Target, a DUF1476 domain-containing protein from Methylobacterium: MLKAFEERERAAELLFVRGEEMRFAAHCYAVRSLAAYAMRKLGVDGQTSEAYARALIATLIEGVADDEALITRVQADLAANGVDVPLAELRIELMRSTAQTAGAAGLMSAELNQSSRSQPVV

Starting minibinder: GPETRRIVAGMSIGQLHRAFKTVQRQIQALRRLENRAEAAGDHEAAADYAEQASQLVDVGLEIVDRVKEIADEARQ

In silico complex, binder last:
Amino acid sequence: MLKAFEERERAAELLFVRGEEMRFAAHCYAVRSLAAYAMRKLGVDGQTSEAYARALIATLIEGVADDEALITRVQADLAANGVDVPLAELRIELMRSTAQTAGAAGLMSAELNQSSRSQPVV
Amino acid sequence: GPETRRIVAGMSIGQLHRAFKTVQRQIQALRRLENRAEAAGDHEAAADYAEQASQLVDVGLEIVDRVKEIADEARQ
């Protein structure tokens, strides 16, 4: 228990150190989660779901799309397979996944840094 | 490949983030060269640029996979 707690604190500290790094990590994870969400609606197996997740991440790597373009592509892919999902639902799911991932570590980061206004260096 | 996996295994989130942005810039540059070669009718050069970009996408996928591993460890 104590060792597991210390490892969780260390991992949270790594994510805590930089807001931009935290947003990057949360976004990568959230895109994978969105892909899994979409594939659950189609009832595909895990291998197909993983292949889809990698295809979505490839568009992220290519730098072609903001979040709106990404969820629009997911909507079109679902529609092509006979499943209509409102764009707003997909947007909410992406936001939820981002916040959920960031919340586990990022809330501790935000709470500790609120009194000090620091700017991300881009 | 296996070499990329070894390199990213030792990277922090900050290093992975910087590597990811570098890979993105390199892919975008290759896509511009690919488009220029295609417009000039140089399909062999265009294919070479596309292959190089494809290899960099694979590197980016390894970076994202490593980010997921770190995040999964943090959640346990």

All structures and outcomes here are computed by a structural model, so the effects are plausible but unmeasured.

## Candidate 1: V23M/D65W

Binder V23, in helix 2, grazes target I61, while D65, in helix 3, forms salt bridges with target R32 and R54. With both edits, predicted affinity falls, and the starting design remains the incumbent. M23 finds no steady partner, and W65 lies against target R32 and E50. Trading a carboxylate between two arginines for a neutral ring is a plausible cost, though the edits are not separated.

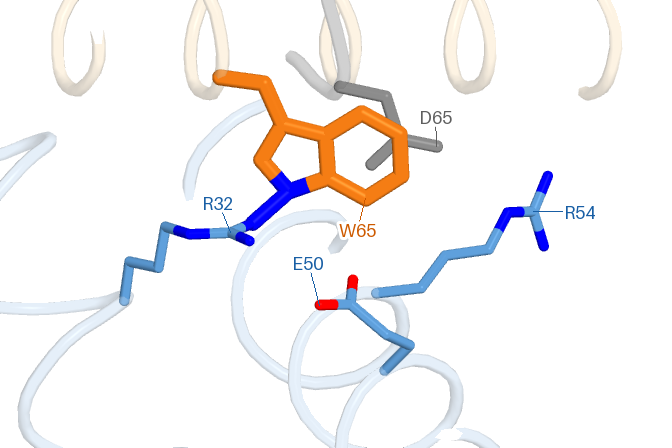
D65W with target R32, E50 and R54; close-ups show the old side chain in gray, the new in orange and target residues in blue. Each close-up shows one of several predicted models, with close polar atoms joined by dashes; the text follows the consensus of the predictions, so the two can differ.

## Candidate 2: L61F/D72P

In helix 3, binder L61 rests against target R54, I57 and I61, and D72 just brushes target Y29. The pair is predicted to bind more tightly and becomes the incumbent. F61 keeps the leucine's partners and adds target A58, while P72 makes no steady contact. The pose shifts, bringing binder Q24 and Q28 to target G63, where Q28 hydrogen-bonds to the backbone. The larger ring may fill this mostly nonpolar patch better, but either edit could contribute.

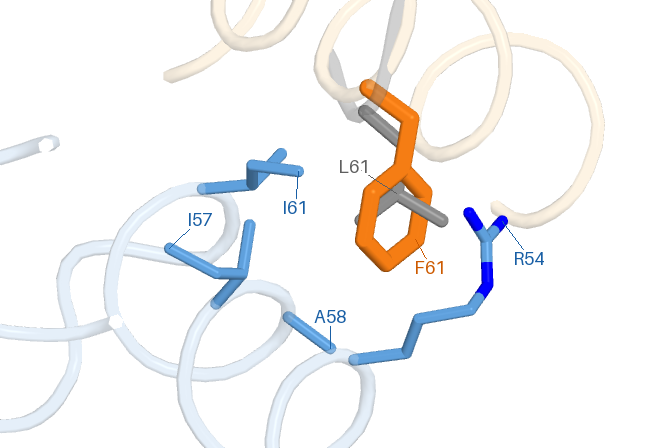
L61F with target R54, I57, A58 and I61.

## Candidate 3: L16W/F61M

Binder L16, in helix 2, lightly touches target F24, and F61 covers the patch around target I57. The edits are computed to be strongly unfavorable and are dropped. The model cannot place the binder reliably. Tryptophan may crowd the interface, or flexible methionine may replace the flat ring poorly.

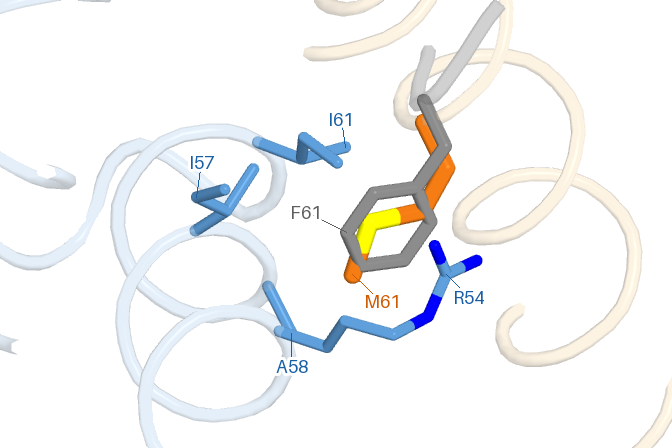
F61M with target R54, I57, A58 and I61.

## Candidate 4: A71V

Binder A71, late in helix 3, makes only glancing contact with target A25. Predicted affinity is essentially unchanged, so the incumbent stays. V71 reaches target A105, and binder V57 settles against target I61. There appears to be room for a branched side chain, with little to gain from it alone.

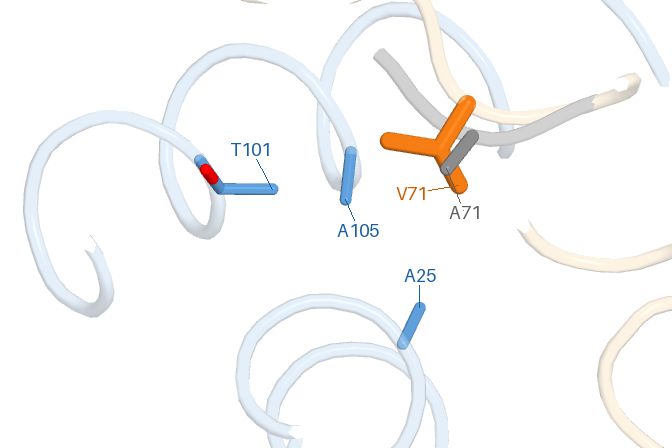
A71V with target A25, T101 and A105, the old binder overlaid on the new pose.

## Candidate 5: F20L/Q24Y

In helix 2, binder F20 nestles among target F24, L60 and I61. Binder Q24 hydrogen-bonds to the backbone of target L60 and touches G63. Predicted affinity falls sharply, and neither edit is kept. No dependable pose emerges. Leucine may underfill the hydrophobic cluster, and tyrosine may be too bulky to reproduce the amide's hydrogen bond.

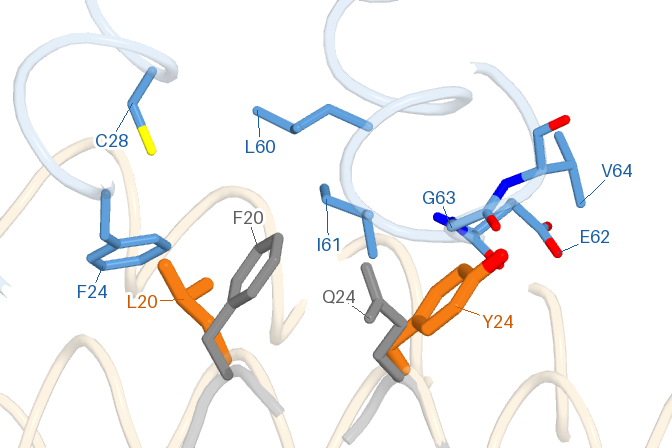
F20L/Q24Y overlaid on the earlier pose, with target residues including F24, L60, I61 and G63.

## Candidate 6: D58E/A71V

Binder D58, in helix 3, has no steady target partner, and A71 skims target A25. Together the edits are predicted to stabilize the complex, and both carry forward. E58 just reaches target R54, V71 brushes target A25 and T101, and binder D65 loses its salt bridge with target R32. Since A71V alone was neutral, the gain likely comes from D58E or the combination. The longer glutamate may bring its negative charge closer to the arginine.

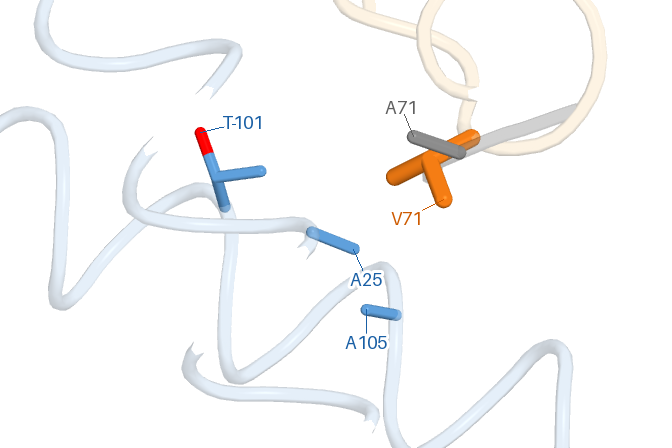
A71V with target A25, T101 and A105, the old binder superposed on the new pose.

## Candidate 7: Q24E

Binder Q24 holds the hydrogen bond to the target's L60 backbone, next to G63. This single edit is predicted to destabilize the complex severely and is discarded. The binder's placement becomes uncertain. Glutamate has nearly the shape of glutamine but cannot donate a hydrogen bond to a backbone carbonyl, and its charge may be repelled by target E62. A need for a neutral, well-placed amide would fit the tyrosine variant too.

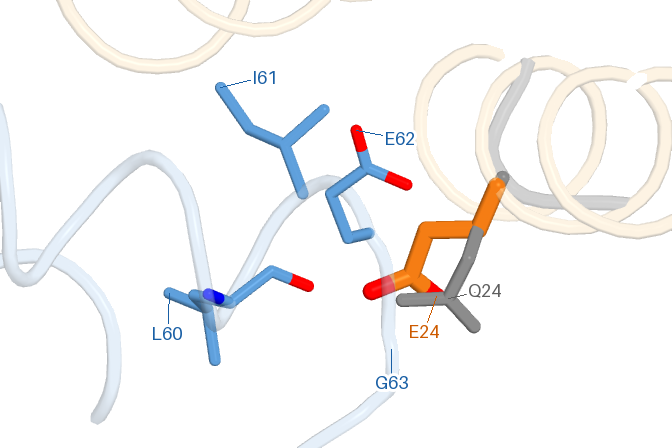
Q24E overlaid on the earlier pose, with target L60, I61, E62 and G63.

## Candidate 8: R75Q

Binder R75, at the end of helix 3, has no lasting target contact in the incumbent. The edit makes no clear difference to predicted affinity and is not adopted. Q75 leans on target Y29, and binder D65 regains its salt bridge with target R32. Positive charge seems dispensable at this position.

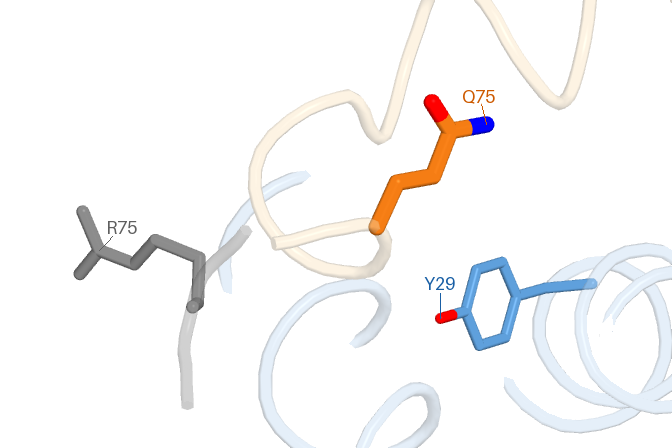
R75Q with target Y29, the old binder overlaid on the new pose.

## Candidate 9: E73V/R75H

Near the binder's C-terminus, E73 lies against target Y29, while R75 is unengaged. The candidate is predicted to bind about as tightly as the incumbent, which stays. V73 touches target Y29 and T101, and H75 finds no regular partner. This end of the helix appears tolerant of different chemistries.

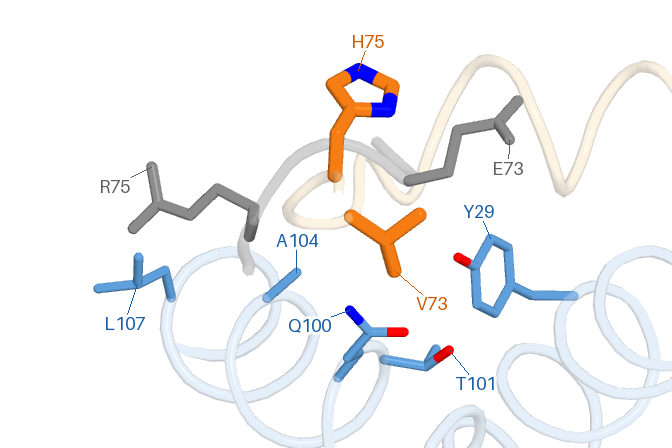
E73V/R75H with target Y29, Q100, T101, A104 and L107.

## Candidate 10: Q28N/F61L

Binder Q28, in helix 2, hydrogen-bonds to the backbone of target E62 and G63, and F61 contacts target R54, I57, A58 and I61. The candidate is predicted to bind much more weakly and is set aside. N28 only grazes target E62, L61 loses target A58, and binder Q24 leaves target G63. New contacts from binder V57 and D65 do not compensate. Both side chains are smaller, so lost reach and lost packing may each contribute.

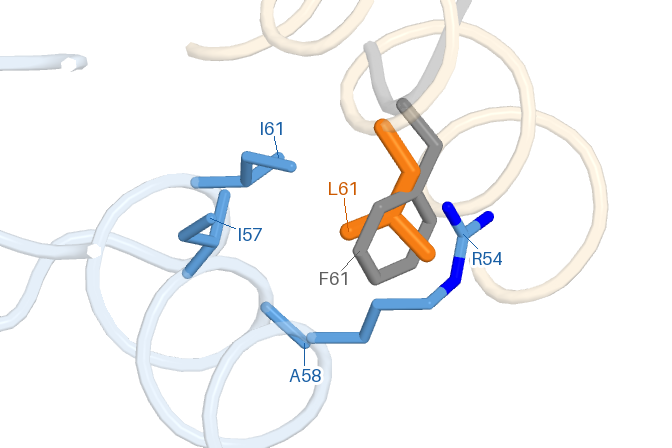
F61L with target R54, I57, A58 and I61.

## Candidate 11: Q28L/R31N

Binder Q28 bonds to the backbone of target E62 and G63, and R31, one helical turn on, forms a salt bridge with E62. Predicted affinity falls steeply, leaving the incumbent in place. The model settles on no trustworthy pose. Leucine's side chain cannot hydrogen-bond, and asparagine is short and uncharged, so both polar links to target E62 are probably lost.

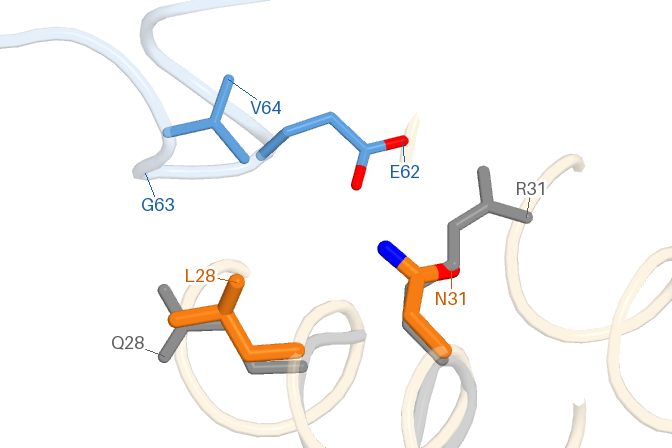
Q28L/R31N overlaid on the earlier pose, with target E62, G63 and V64.

## Candidate 12: I27L/Q28Y

Binder I27, in helix 2, lightly touches target I61 and E62, beside the backbone hydrogen bonds of binder Q28. The pair is computed to be unfavorable and is not kept. L27 sits more firmly against both target residues, but Y28 has no stable contact and binder Q24 loses target G63. Glutamine's length and amide likely suit position 28, as the asparagine and leucine variants also suggest, although each came with a second edit.

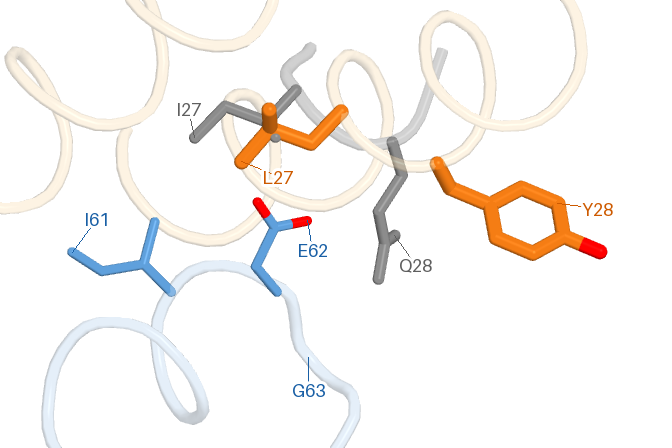
I27L/Q28Y with target I61, E62 and G63.

## Candidate 13: G10L/V57A

Binder G10, in helix 1, grazes the target's terminal V122, and V57, in helix 3, brushes target I61 and E62. Weaker binding is predicted, so the incumbent stands. L10 makes no steady contact, A57 keeps only a light touch on target I61, and binder Q24 again loses target G63. These small changes do not clearly explain the result.

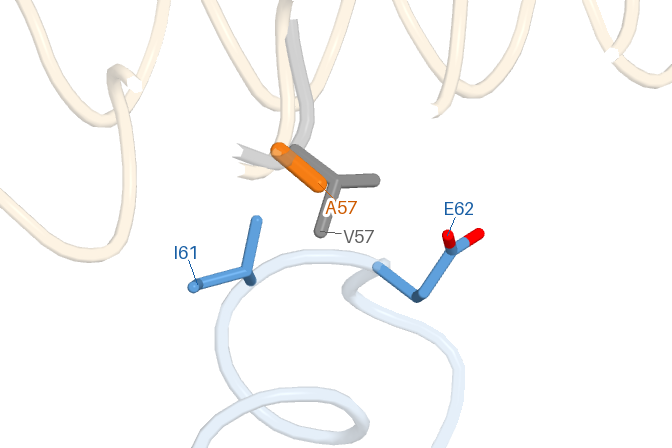
V57A with target I61 and E62.

## Candidate 14: I13A

Binder I13, early in helix 2, rests against target E21. The edit is predicted to destabilize the complex and is dropped. A13 scarcely reaches target E21, and a restored salt bridge between binder D65 and target R32 does not offset this. Isoleucine probably supplies useful nonpolar packing against the glutamate's carbon chain.

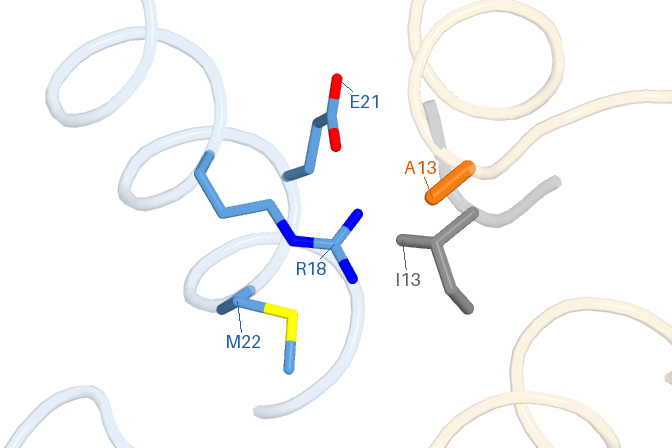
I13A with target R18, E21 and M22.

## Candidate 15: R31Q/Q76F

Binder R31 pairs with the charge of target E62, and the terminal Q76 only skims target Y29. Predicted affinity falls by a wide margin, and the incumbent is retained. No reliable pose is found. Both candidates that remove R31 behave this way, which points to its salt bridge, though a cost from the phenylalanine cannot be excluded.

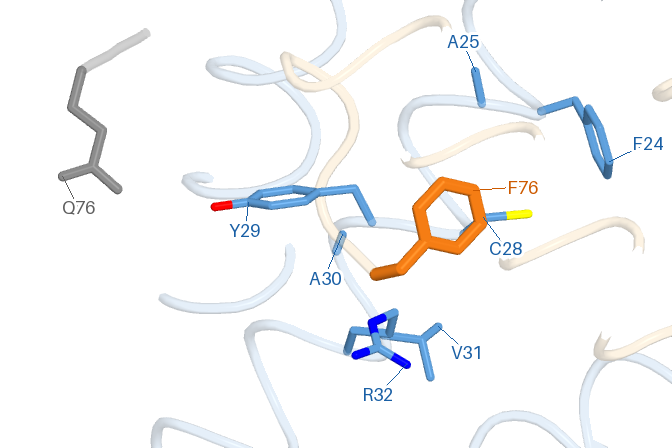
Q76F overlaid on the earlier pose, with target residues including A25, C28, Y29 and R32.

## Candidate 16: P72D

Binder P72, in helix 3, now lies against target M108, and the edit restores the starting aspartate. Predicted affinity rises, making this the incumbent. D72 touches and hydrogen-bonds to target Y29, which binder K68 and V71 now contact as well. Binder I13 gains target A25, while Q28 loses its bond to target G63. Aspartate can accept a hydrogen bond from tyrosine and restores the backbone NH that proline lacks, probably steadying the helix. This suggests L61F drove the gain in candidate 2, although the background has since changed.

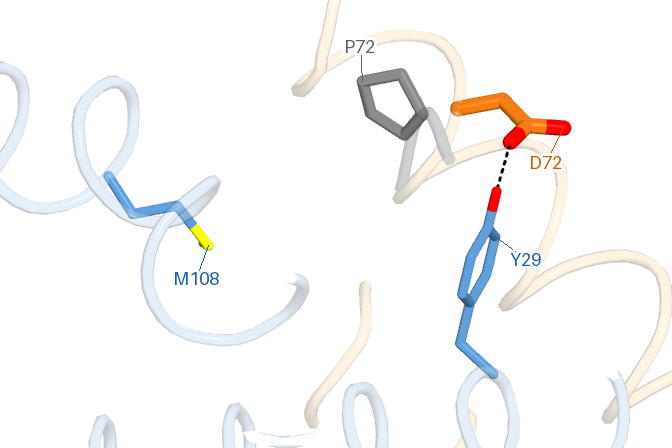
P72D with target Y29 and M108.

## The resulting design

The best design overall is candidate 16, carrying D58E/L61F/A71V: GPETRRIVAGMSIGQLHRAFKTVQRQIQALRRLENRAEAAGDHEAAADYAEQASQLVEVGFEIVDRVKEIVDEARQ

It is predicted to bind far more tightly than the starting design, with a confidently modelled interface.

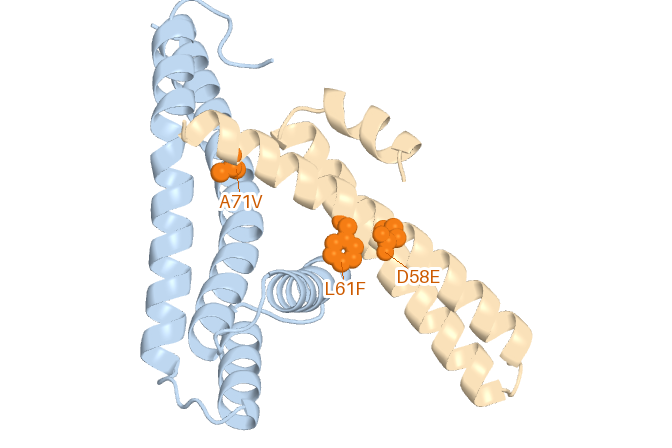
The final complex, with the target pale blue, the binder pale orange and side chains that differ from the start as orange spheres.

## What the predictions favor

The predictions favor a hydrophobic core presented by binder helices 2 and 3. Binder F20 meets target F24, L60 and I61, and binder F61 covers target R54, I57, A58 and I61. Aromatic rings appear preferable at both, though the evidence comes from paired edits. Binder I13 supplies useful bulk against target E21 and A25, while V64 and V67, never varied, add nonpolar contacts.

Around the core, they favor polar side chains with the right reach and charge. Binder Q24 and Q28 offer neutral amides to the backbone of target L60 and E62, and R31 offers a positive charge to E62. Acidic E58 and D65 on the binder pair with target R54 and R32, and binder D72 hydrogen-bonds to target Y29. Binder positions 71, 73 and 75 seem more permissive.

The clearest binder changes to avoid, each seen in isolation, are glutamate at 24, alanine at 13 and proline at 72. Paired edits also argue against replacing Q28 or R31, shrinking F20 or F61, and putting tryptophan in place of D65.